# Two Helices on an Arginine-Rich Face: A Designed Minibinder Case Study

The target is a DUF6415 family natural product biosynthesis protein from *Streptomyces*; the sequence used may be only one domain of it.

Target sequence: MSARETDTTAQPDSLTELIEEGLAAAGILPTHHRVDQLDKQLRVEMDRLLPVVQAQADRLNKGTPDWYLQQRVIDSARRTLQDGPGDGLRSAAMQVRELALQCAALARYADLPGDSQ

The binder is a 64-residue minibinder, and its starting sequence contains two long helices joined by a short loop.

Starting design: SLSPEERETLKEELREIKGKLREAVEALSERLAAGGSSEEARTRIQEFAYHLEKFIDDIIRALN

Predicted structure:
């Protein structure tokens, strides 16, 4: 597979690119369609990441600093996933930014690429 | 009684406050770690952050 020339400079559909675009959504507002796409894609990634991160948190001693820190991220993400998109473009874009922040935090815990454990 | 626009504005403001609290807690935690703070102090900061974030989210949900 000779993907080096393009893959090393761009990661199509990478979680990192999705999160970066979601973080930027509340600045210059994307189209309604793009906001809906970002919302859907971030929720799919968070649904995938949450069980992994929860399993890690379940191995921590409850009530310790590490447990609170990780469980906060988990529970915050679950609460946001219970909410639908906001009404109107600005509110939906703000929700996308919130999803992206939470997805980034989950990804850091989920040990996706480059974990040296 | 709040209008739909007022509810959305309040939710946006609460999300901004939540973001600033996350940043402040992260900065404080880094300074405490660099200073060799006790596990109890670190636990209390993280416990506070956990409950405060949930409280803010509960308010946002109540405004839906």
């Amino acid at each position: 597979m000779s993907a080096r020339e393009t893959d090393t400079t761009a990661q199509p559909d990478s979680l990192t690119e999705l999160i970066e675009e979601g973080l930027a959504a509340a600045g210059i507002l994307p189209t309604h369609h793009r906001v809906d796409q970002l919302d859907k894609q971030l929720r799919v990634e968070m649904d995938r990441l949450l069980p992994v991160v929860q399993a890690q948190a379940d191995r921590l001693n409850k009530g310790t600093p590490d447990w609170y820190l990780q469980q906060r991220v988990i529970d915050s993400a679950r609460r946001t996933l219970q909410d639908g998109p906001g009404d109107g473009l600005r509110s939906a874009a703000m929700q996308v930014r919130e999803l992206a922040l939470q997805c980034a935090a989950l990804a850091r815990y989920a040990d996706l690429p480059g974990d040296s454990q | 009684s709040l209008s739909p626009e007022e509810r959305e504005t309040l939710k946006e403001e609460l999300r901004e406050i939540k973001g600033k609290l996350r940043e402040a807690v992260e900065a404080l935690s880094e300074r405490l770690a660099a200073g060799g703070s006790s596990e109890e102090a670190r636990t209390r900061i993280q416990e506070f952050a956990y409950h405060l974030e949930k409280f803010i989210d509960d308010i946002i949900r109540a405004l839906n």

Structures and binding effects alike are calculated here, not measured, and whether any of these designs really binds is unknown.

In the starting model, binder helix 1 runs past target residues D87, S91, M94, R97 and E98. Binder helix 2 covers P65, Y68, R72, S76, R79 and Q82. Much of the contact is charge pairing: binder E16 with target R97, K18 and R22 with E98, E53 with R72, and D57 with R79. Binder Y50 adds an aromatic ring among Y68, Q71, R72 and D75. One contact looks awkward, since binder E8 lies near D87, another acid. Each round below mutates the incumbent, the best design so far.

## Charged positions on both helices

The first round tests E16→R, midway along helix 1. The glutamate forms a salt bridge with target R97. Per the model, E16→R probably impairs recognition of the target, and severely, so the incumbent stays. The variant has no reliably predicted placement, so its contacts can't be read. A likely reason is charge: arginine would set positive against positive at R97.

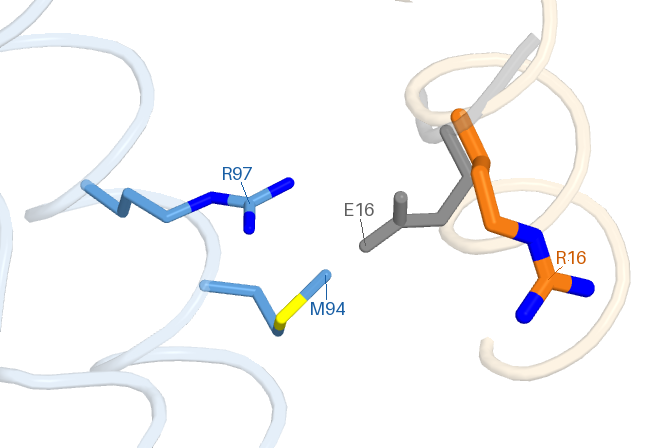
E16→R on binder helix 1, laid onto the earlier design's pose near target M94 and R97, with the old side chain gray, the new one orange and the target's residues blue. Only one of the repeated predictions is pictured each time, with dashes for its possible hydrogen bonds; the text counts only contacts that most of the models share.

The next round pairs V25→N on helix 1 with E53→P on helix 2. V25 only grazes target R72, whereas E53 forms a salt bridge with R72 and hydrogen-bonds to S76. The predicted outcome of this pair for engagement of the target is a large loss, and the incumbent stands. Again the model offers no dependable pose. Proline fits poorly inside a helix and cannot replace glutamate's charge, which may explain much of the drop, but the two mutations are not separated.

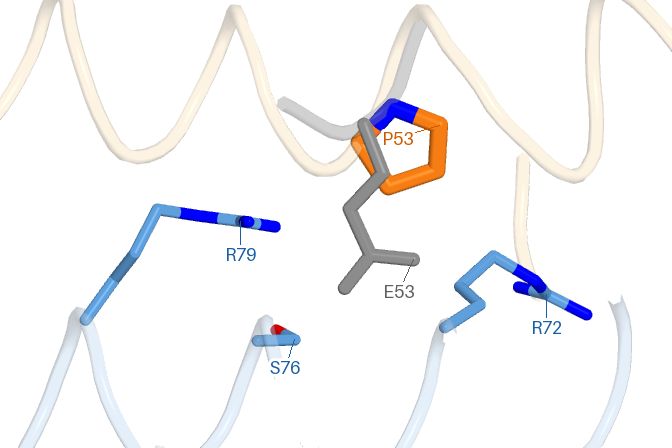
E53→P on binder helix 2, laid onto the earlier design's pose near target R72, S76 and R79.

K18→D returns to helix 1, where the lysine forms a salt bridge with target E98. With K18→D in place, predicted binding falls steeply, and the mutation is dropped. No trustworthy arrangement emerges for the variant. The probable problem is that aspartate brings a second negative charge towards E98.

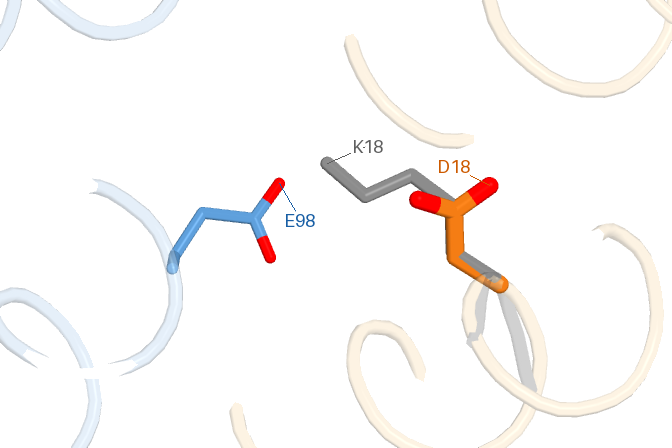
K18→D on binder helix 1, laid onto the earlier design's pose near target E98.

## The middle of helix 1

I17→L changes a helix 1 residue that makes no steady contact with the target. Relative to the incumbent, I17→L seems to leave predicted complex formation with the target about unaffected, so it is not carried forward. Leucine makes no steady target contact either. Swapping one similar-sized hydrophobic residue for another away from the interface plausibly changes little.

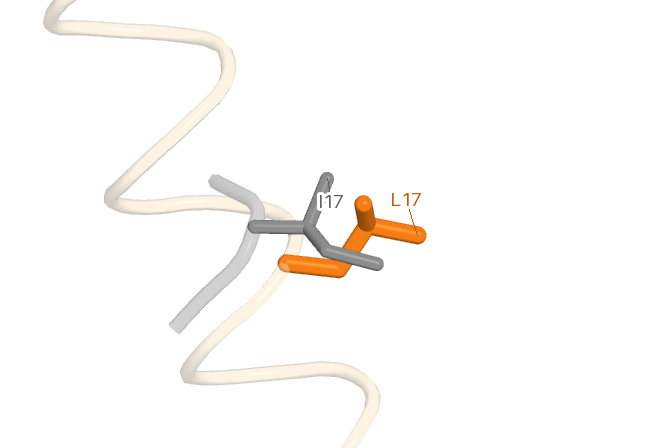
I17→L on binder helix 1, with no target residue close enough to be drawn.

Two positions earlier, R15→Y replaces an arginine that merely brushes target Q95. R15→Y on the binder: predicted binding is up vs. the incumbent, and the variant takes its place. Y15 now rests against M94, Q95 and E98, while binder E8 gains a hydrogen bond to the backbone of S91. The aromatic ring probably helps by offering a broad surface to M94 and its neighbors.

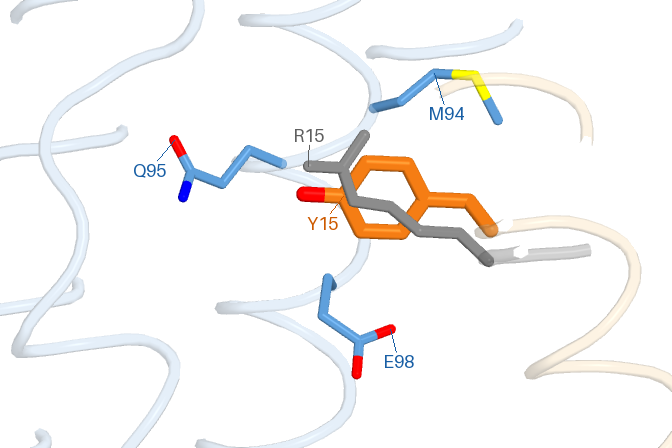
R15→Y on binder helix 1, near target M94, Q95 and E98.

## Around S76, R79 and E98

This round joins K11→A on helix 1 to D57→Q on helix 2. K11 has slight contact with target D87 and S91; D57 forms a salt bridge with R79. As a variant of the incumbent, the double mutant is predicted to be a weaker binder of the target, and it is set aside. A11 has no steady contact. Q57 hydrogen-bonds to S76 and T80, but the salt bridge is gone, leaving binder K54 near R79, positive beside positive. Losing the acid at 57 may matter most, though K11→A could contribute.

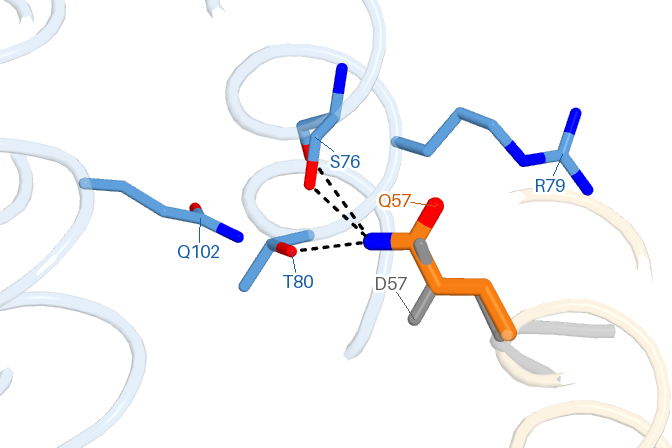
D57→Q on binder helix 2, near target S76, R79, T80 and Q102.

K18→H revisits the lysine that lies along target E98 and forms a salt bridge with it. Per the model, K18→H probably impairs recognition of the target by a wide margin, and the lysine is kept. The variant's pose is too uncertain to interpret. Histidine is shorter than lysine and often uncharged near neutral pH, so it is probably a poorer partner for E98.

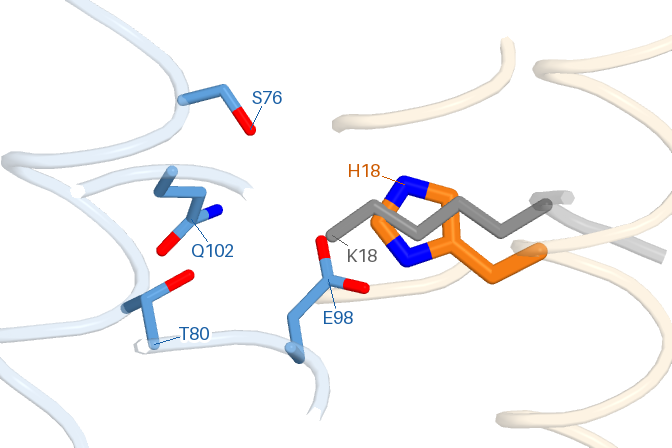
K18→H on binder helix 1, near target S76, T80, E98 and Q102.

## Y68, D87 and the P65 corner

E47→K lies on helix 2, where the glutamate rests against target Y68. The predicted outcome of E47→K for engagement of the target is an improvement, and K47 joins the incumbent. The lysine still lies against Y68, so the local contact barely explains the gain. Elsewhere, three binder residues gain hydrogen bonds: K11 to S91, K18 to S76, and R61 to the backbone of R79. How a change at 47 would produce these is unclear.

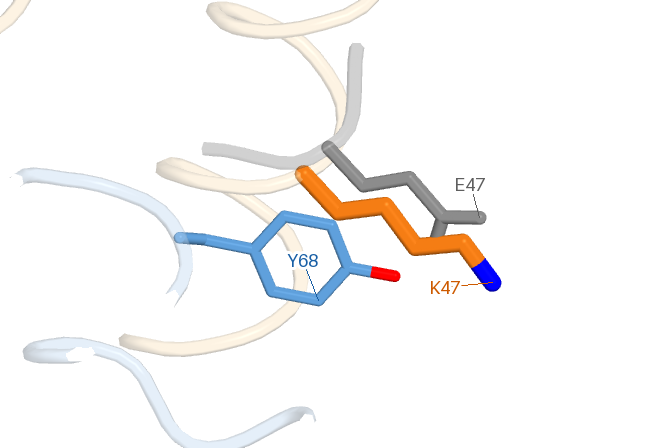
E47→K on binder helix 2, near target Y68.

Two helix 1 mutations come next, P4→R near the start and G19→D farther along. Neither P4 nor G19 steadily touches the target. With both in place, predicted binding rises, and both are carried forward. R4 now lies against D87, and binder R7 forms a salt bridge with the same acid. D19 pairs with R97, although it also sits near the like-charged E98. Better charge matching is a reasonable explanation, but the shares of the two mutations remain unknown.

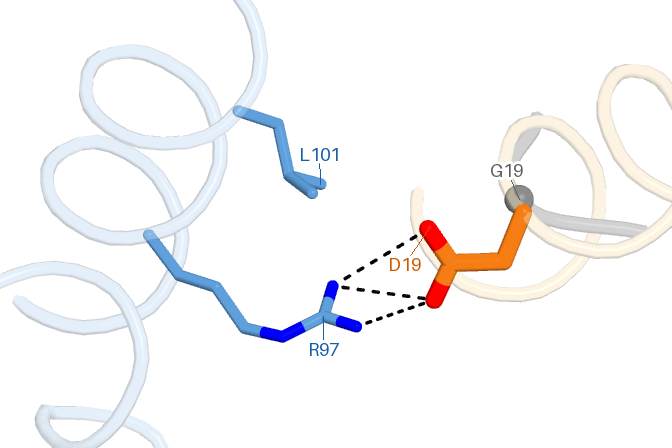
G19→D on binder helix 1, near target R97 and L101.

T43→F sits on helix 2, where the small threonine nestles against target P65 and Y68. Relative to the incumbent, T43→F seems to strongly disfavor predicted complex formation with the target, so threonine stays. F43 keeps its contact with Y68 but loses the one with P65. The larger ring is probably too bulky for this corner.

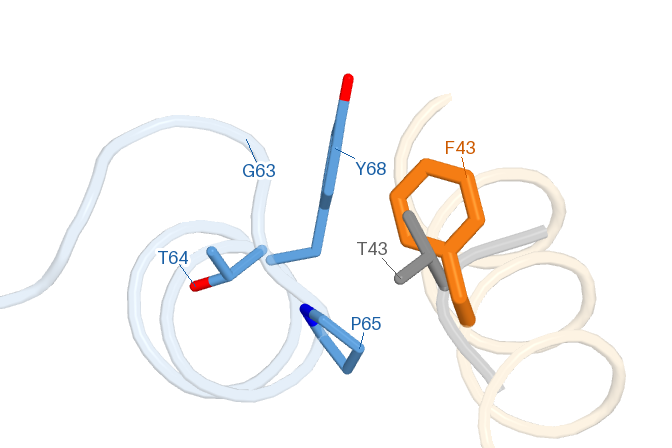
T43→F on binder helix 2, near target G63, T64, P65 and Y68.

## From E98 across to P65

K18→Y and D57→Y are made together, one on each helix. K18 forms a salt bridge with target E98; D57 does so with R79 and also hydrogen-bonds to S76. K18→Y with D57→Y on the binder: predicted binding is far down vs. the incumbent, which remains in place. The model cannot settle on a pose. Tyrosine is normally uncharged, so both salt bridges would be lost, a likely but unseparated cause.

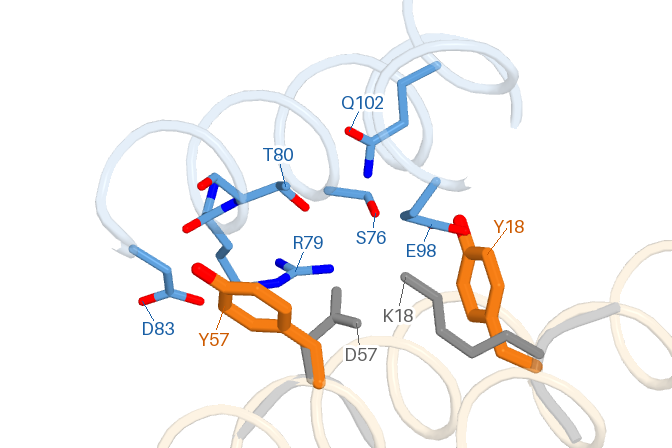
K18→Y and D57→Y, laid onto the earlier design's pose near target S76, R79, T80, D83, E98 and Q102.

E39→A trims a residue near the start of helix 2 that lies against target P65. As a variant of the incumbent, E39→A is predicted to be a weaker binder of the target, and glutamate is retained. A39 scarcely reaches P65, and binder E8 again sits near D87, acid beside acid. The shorter side chain probably gives up useful contact surface.

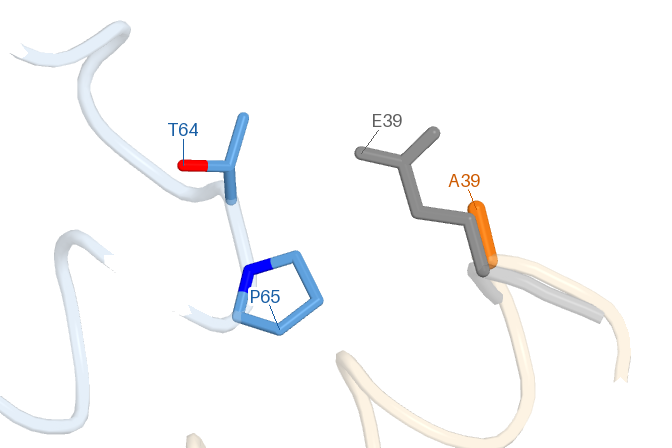
E39→A on binder helix 2, near target T64 and P65.

The next pair, R4→Q and K18→E, lies entirely on helix 1. R4 rests against target D87, and K18 forms a salt bridge with E98. Per the model, the pair probably impairs recognition of the target greatly, and neither mutation is kept. Q4 hardly meets D87, R7 loses its salt bridge there, and E18 sits near the like-charged E98. Weaker charge matching at both sites fits the result, without showing which counts more.

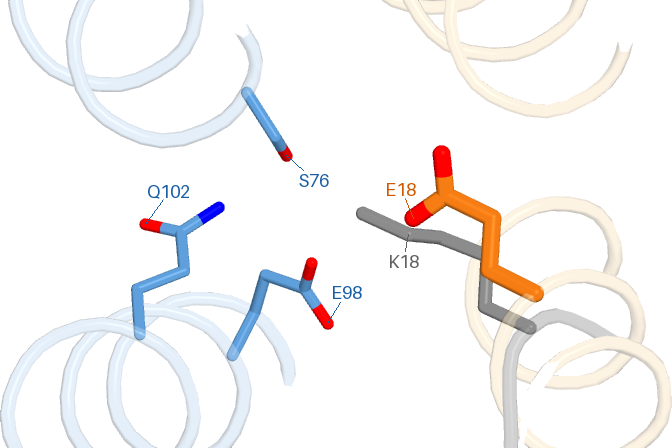
K18→E on binder helix 1, near target S76, E98 and Q102.

## D87, R72 and the helix 2 edge

R7→Y on helix 1 is combined with A49→Q on helix 2. R7 forms a salt bridge with target D87, while A49 lies against R72. The predicted outcome of the pair for engagement of the target is a heavy loss, and the incumbent holds. Y7 has no steady contact, R4 leaves D87, and K11 loses its hydrogen bond to S91. Binder E5 gains a salt bridge with R90, and Q49 still meets R72. Loss of positive charge near D87 may be to blame, but A49→Q cannot be excluded.

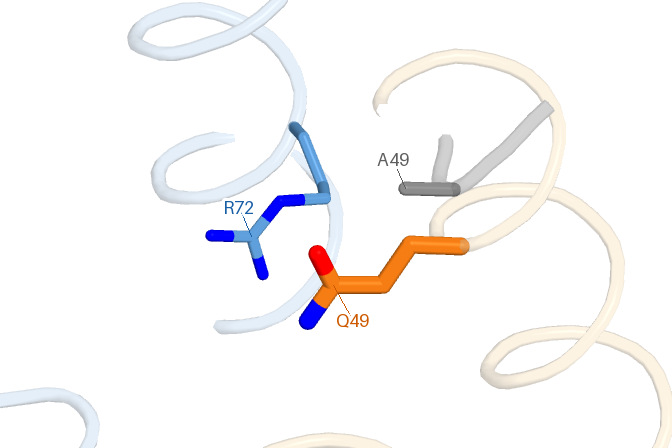
A49→Q on binder helix 2, near target R72.

K18→R on helix 1 is paired with E53→Q on helix 2. K18 bridges to target E98; E53 bridges to R72, hydrogen-bonds to S76 and lies near the like-charged E98. With both mutations in place, predicted binding falls sharply, and they are rejected. No pose is reliable enough to read. Arginine keeps the positive charge at 18, whereas glutamine gives up the negative charge at 53, so the latter is a plausible culprit, not a proven one.

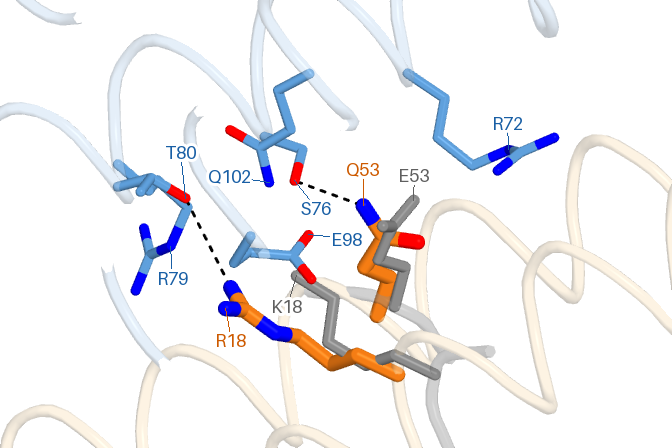
K18→R and E53→Q, near target R72, S76, R79, T80, E98 and Q102.

E8→D on helix 1 accompanies R42→L on helix 2. E8 touches target S91, and R42 lies against P65. Relative to the incumbent, the pair seems to favor predicted complex formation with the target, so both mutations are adopted. D8 now contacts R90 and M94, L42 stays against P65, and K18 regains its hydrogen bond to S76. A49 loses contact with R72. An acid near R90 and a nonpolar side chain on P65 both make chemical sense, but the gain cannot be divided between them.

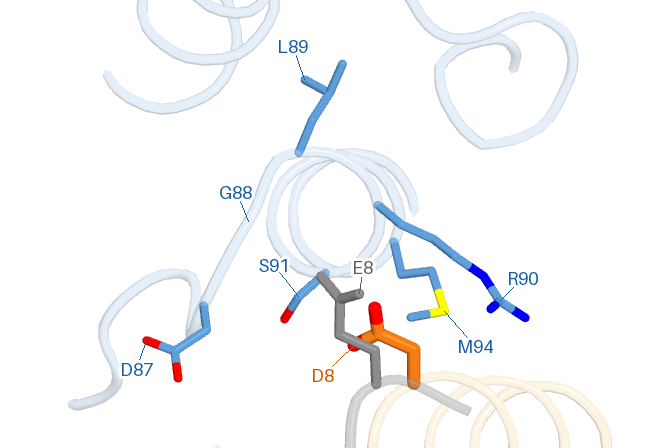
E8→D on binder helix 1, near target D87, G88, L89, R90, S91 and M94.

This is the best design overall, predicted to bind far better than the starting one. It carries P4→R, E8→D, R15→Y, G19→D, R42→L and E47→K.

Final design: SLSREERDTLKEELYEIKDKLREAVEALSERLAAGGSSEEALTRIQKFAYHLEKFIDDIIRALN

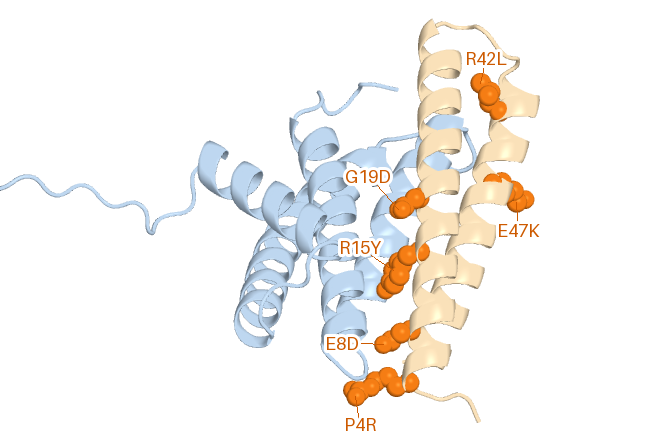
The whole final complex, with the target pale blue, the binder pale orange and the side chains that differ from the start shown as orange spheres.

## What this target wants from a binder

The predictions favor a charge pattern that mirrors the target's. Near D87, they favor positive side chains at binder positions 4 and 7, though each was tested only alongside another mutation. Toward R97, they favor acid: E16→R is heavily penalized, and in the final model D19 makes the salt bridge. Acids at 53 and 57 suit R72 and R79, but their replacements always came with a second change.

Lysine at 18 is the most tested choice. Aspartate and histidine each fail badly there alone in the predictions; tyrosine, glutamate and arginine do so only in pairs. Positive charge facing E98 seems important, but whether arginine could serve is unresolved.

Shape matters too. The predictions favor tyrosine at 15, beside M94, and a small threonine at 43, beside P65 and Y68, where phenylalanine is too much. Glutamate at 39 appears to earn its place by reaching P65. Leucine at 42 and lysine at 47 belong to the best design, though leucine's own share is unknown and lysine's benefit is poorly explained by its contacts.

What the predictions advise against is like charge facing E98 or R97, lost acids opposite R72 and R79, proline within helix 2, and excess bulk at the P65 corner.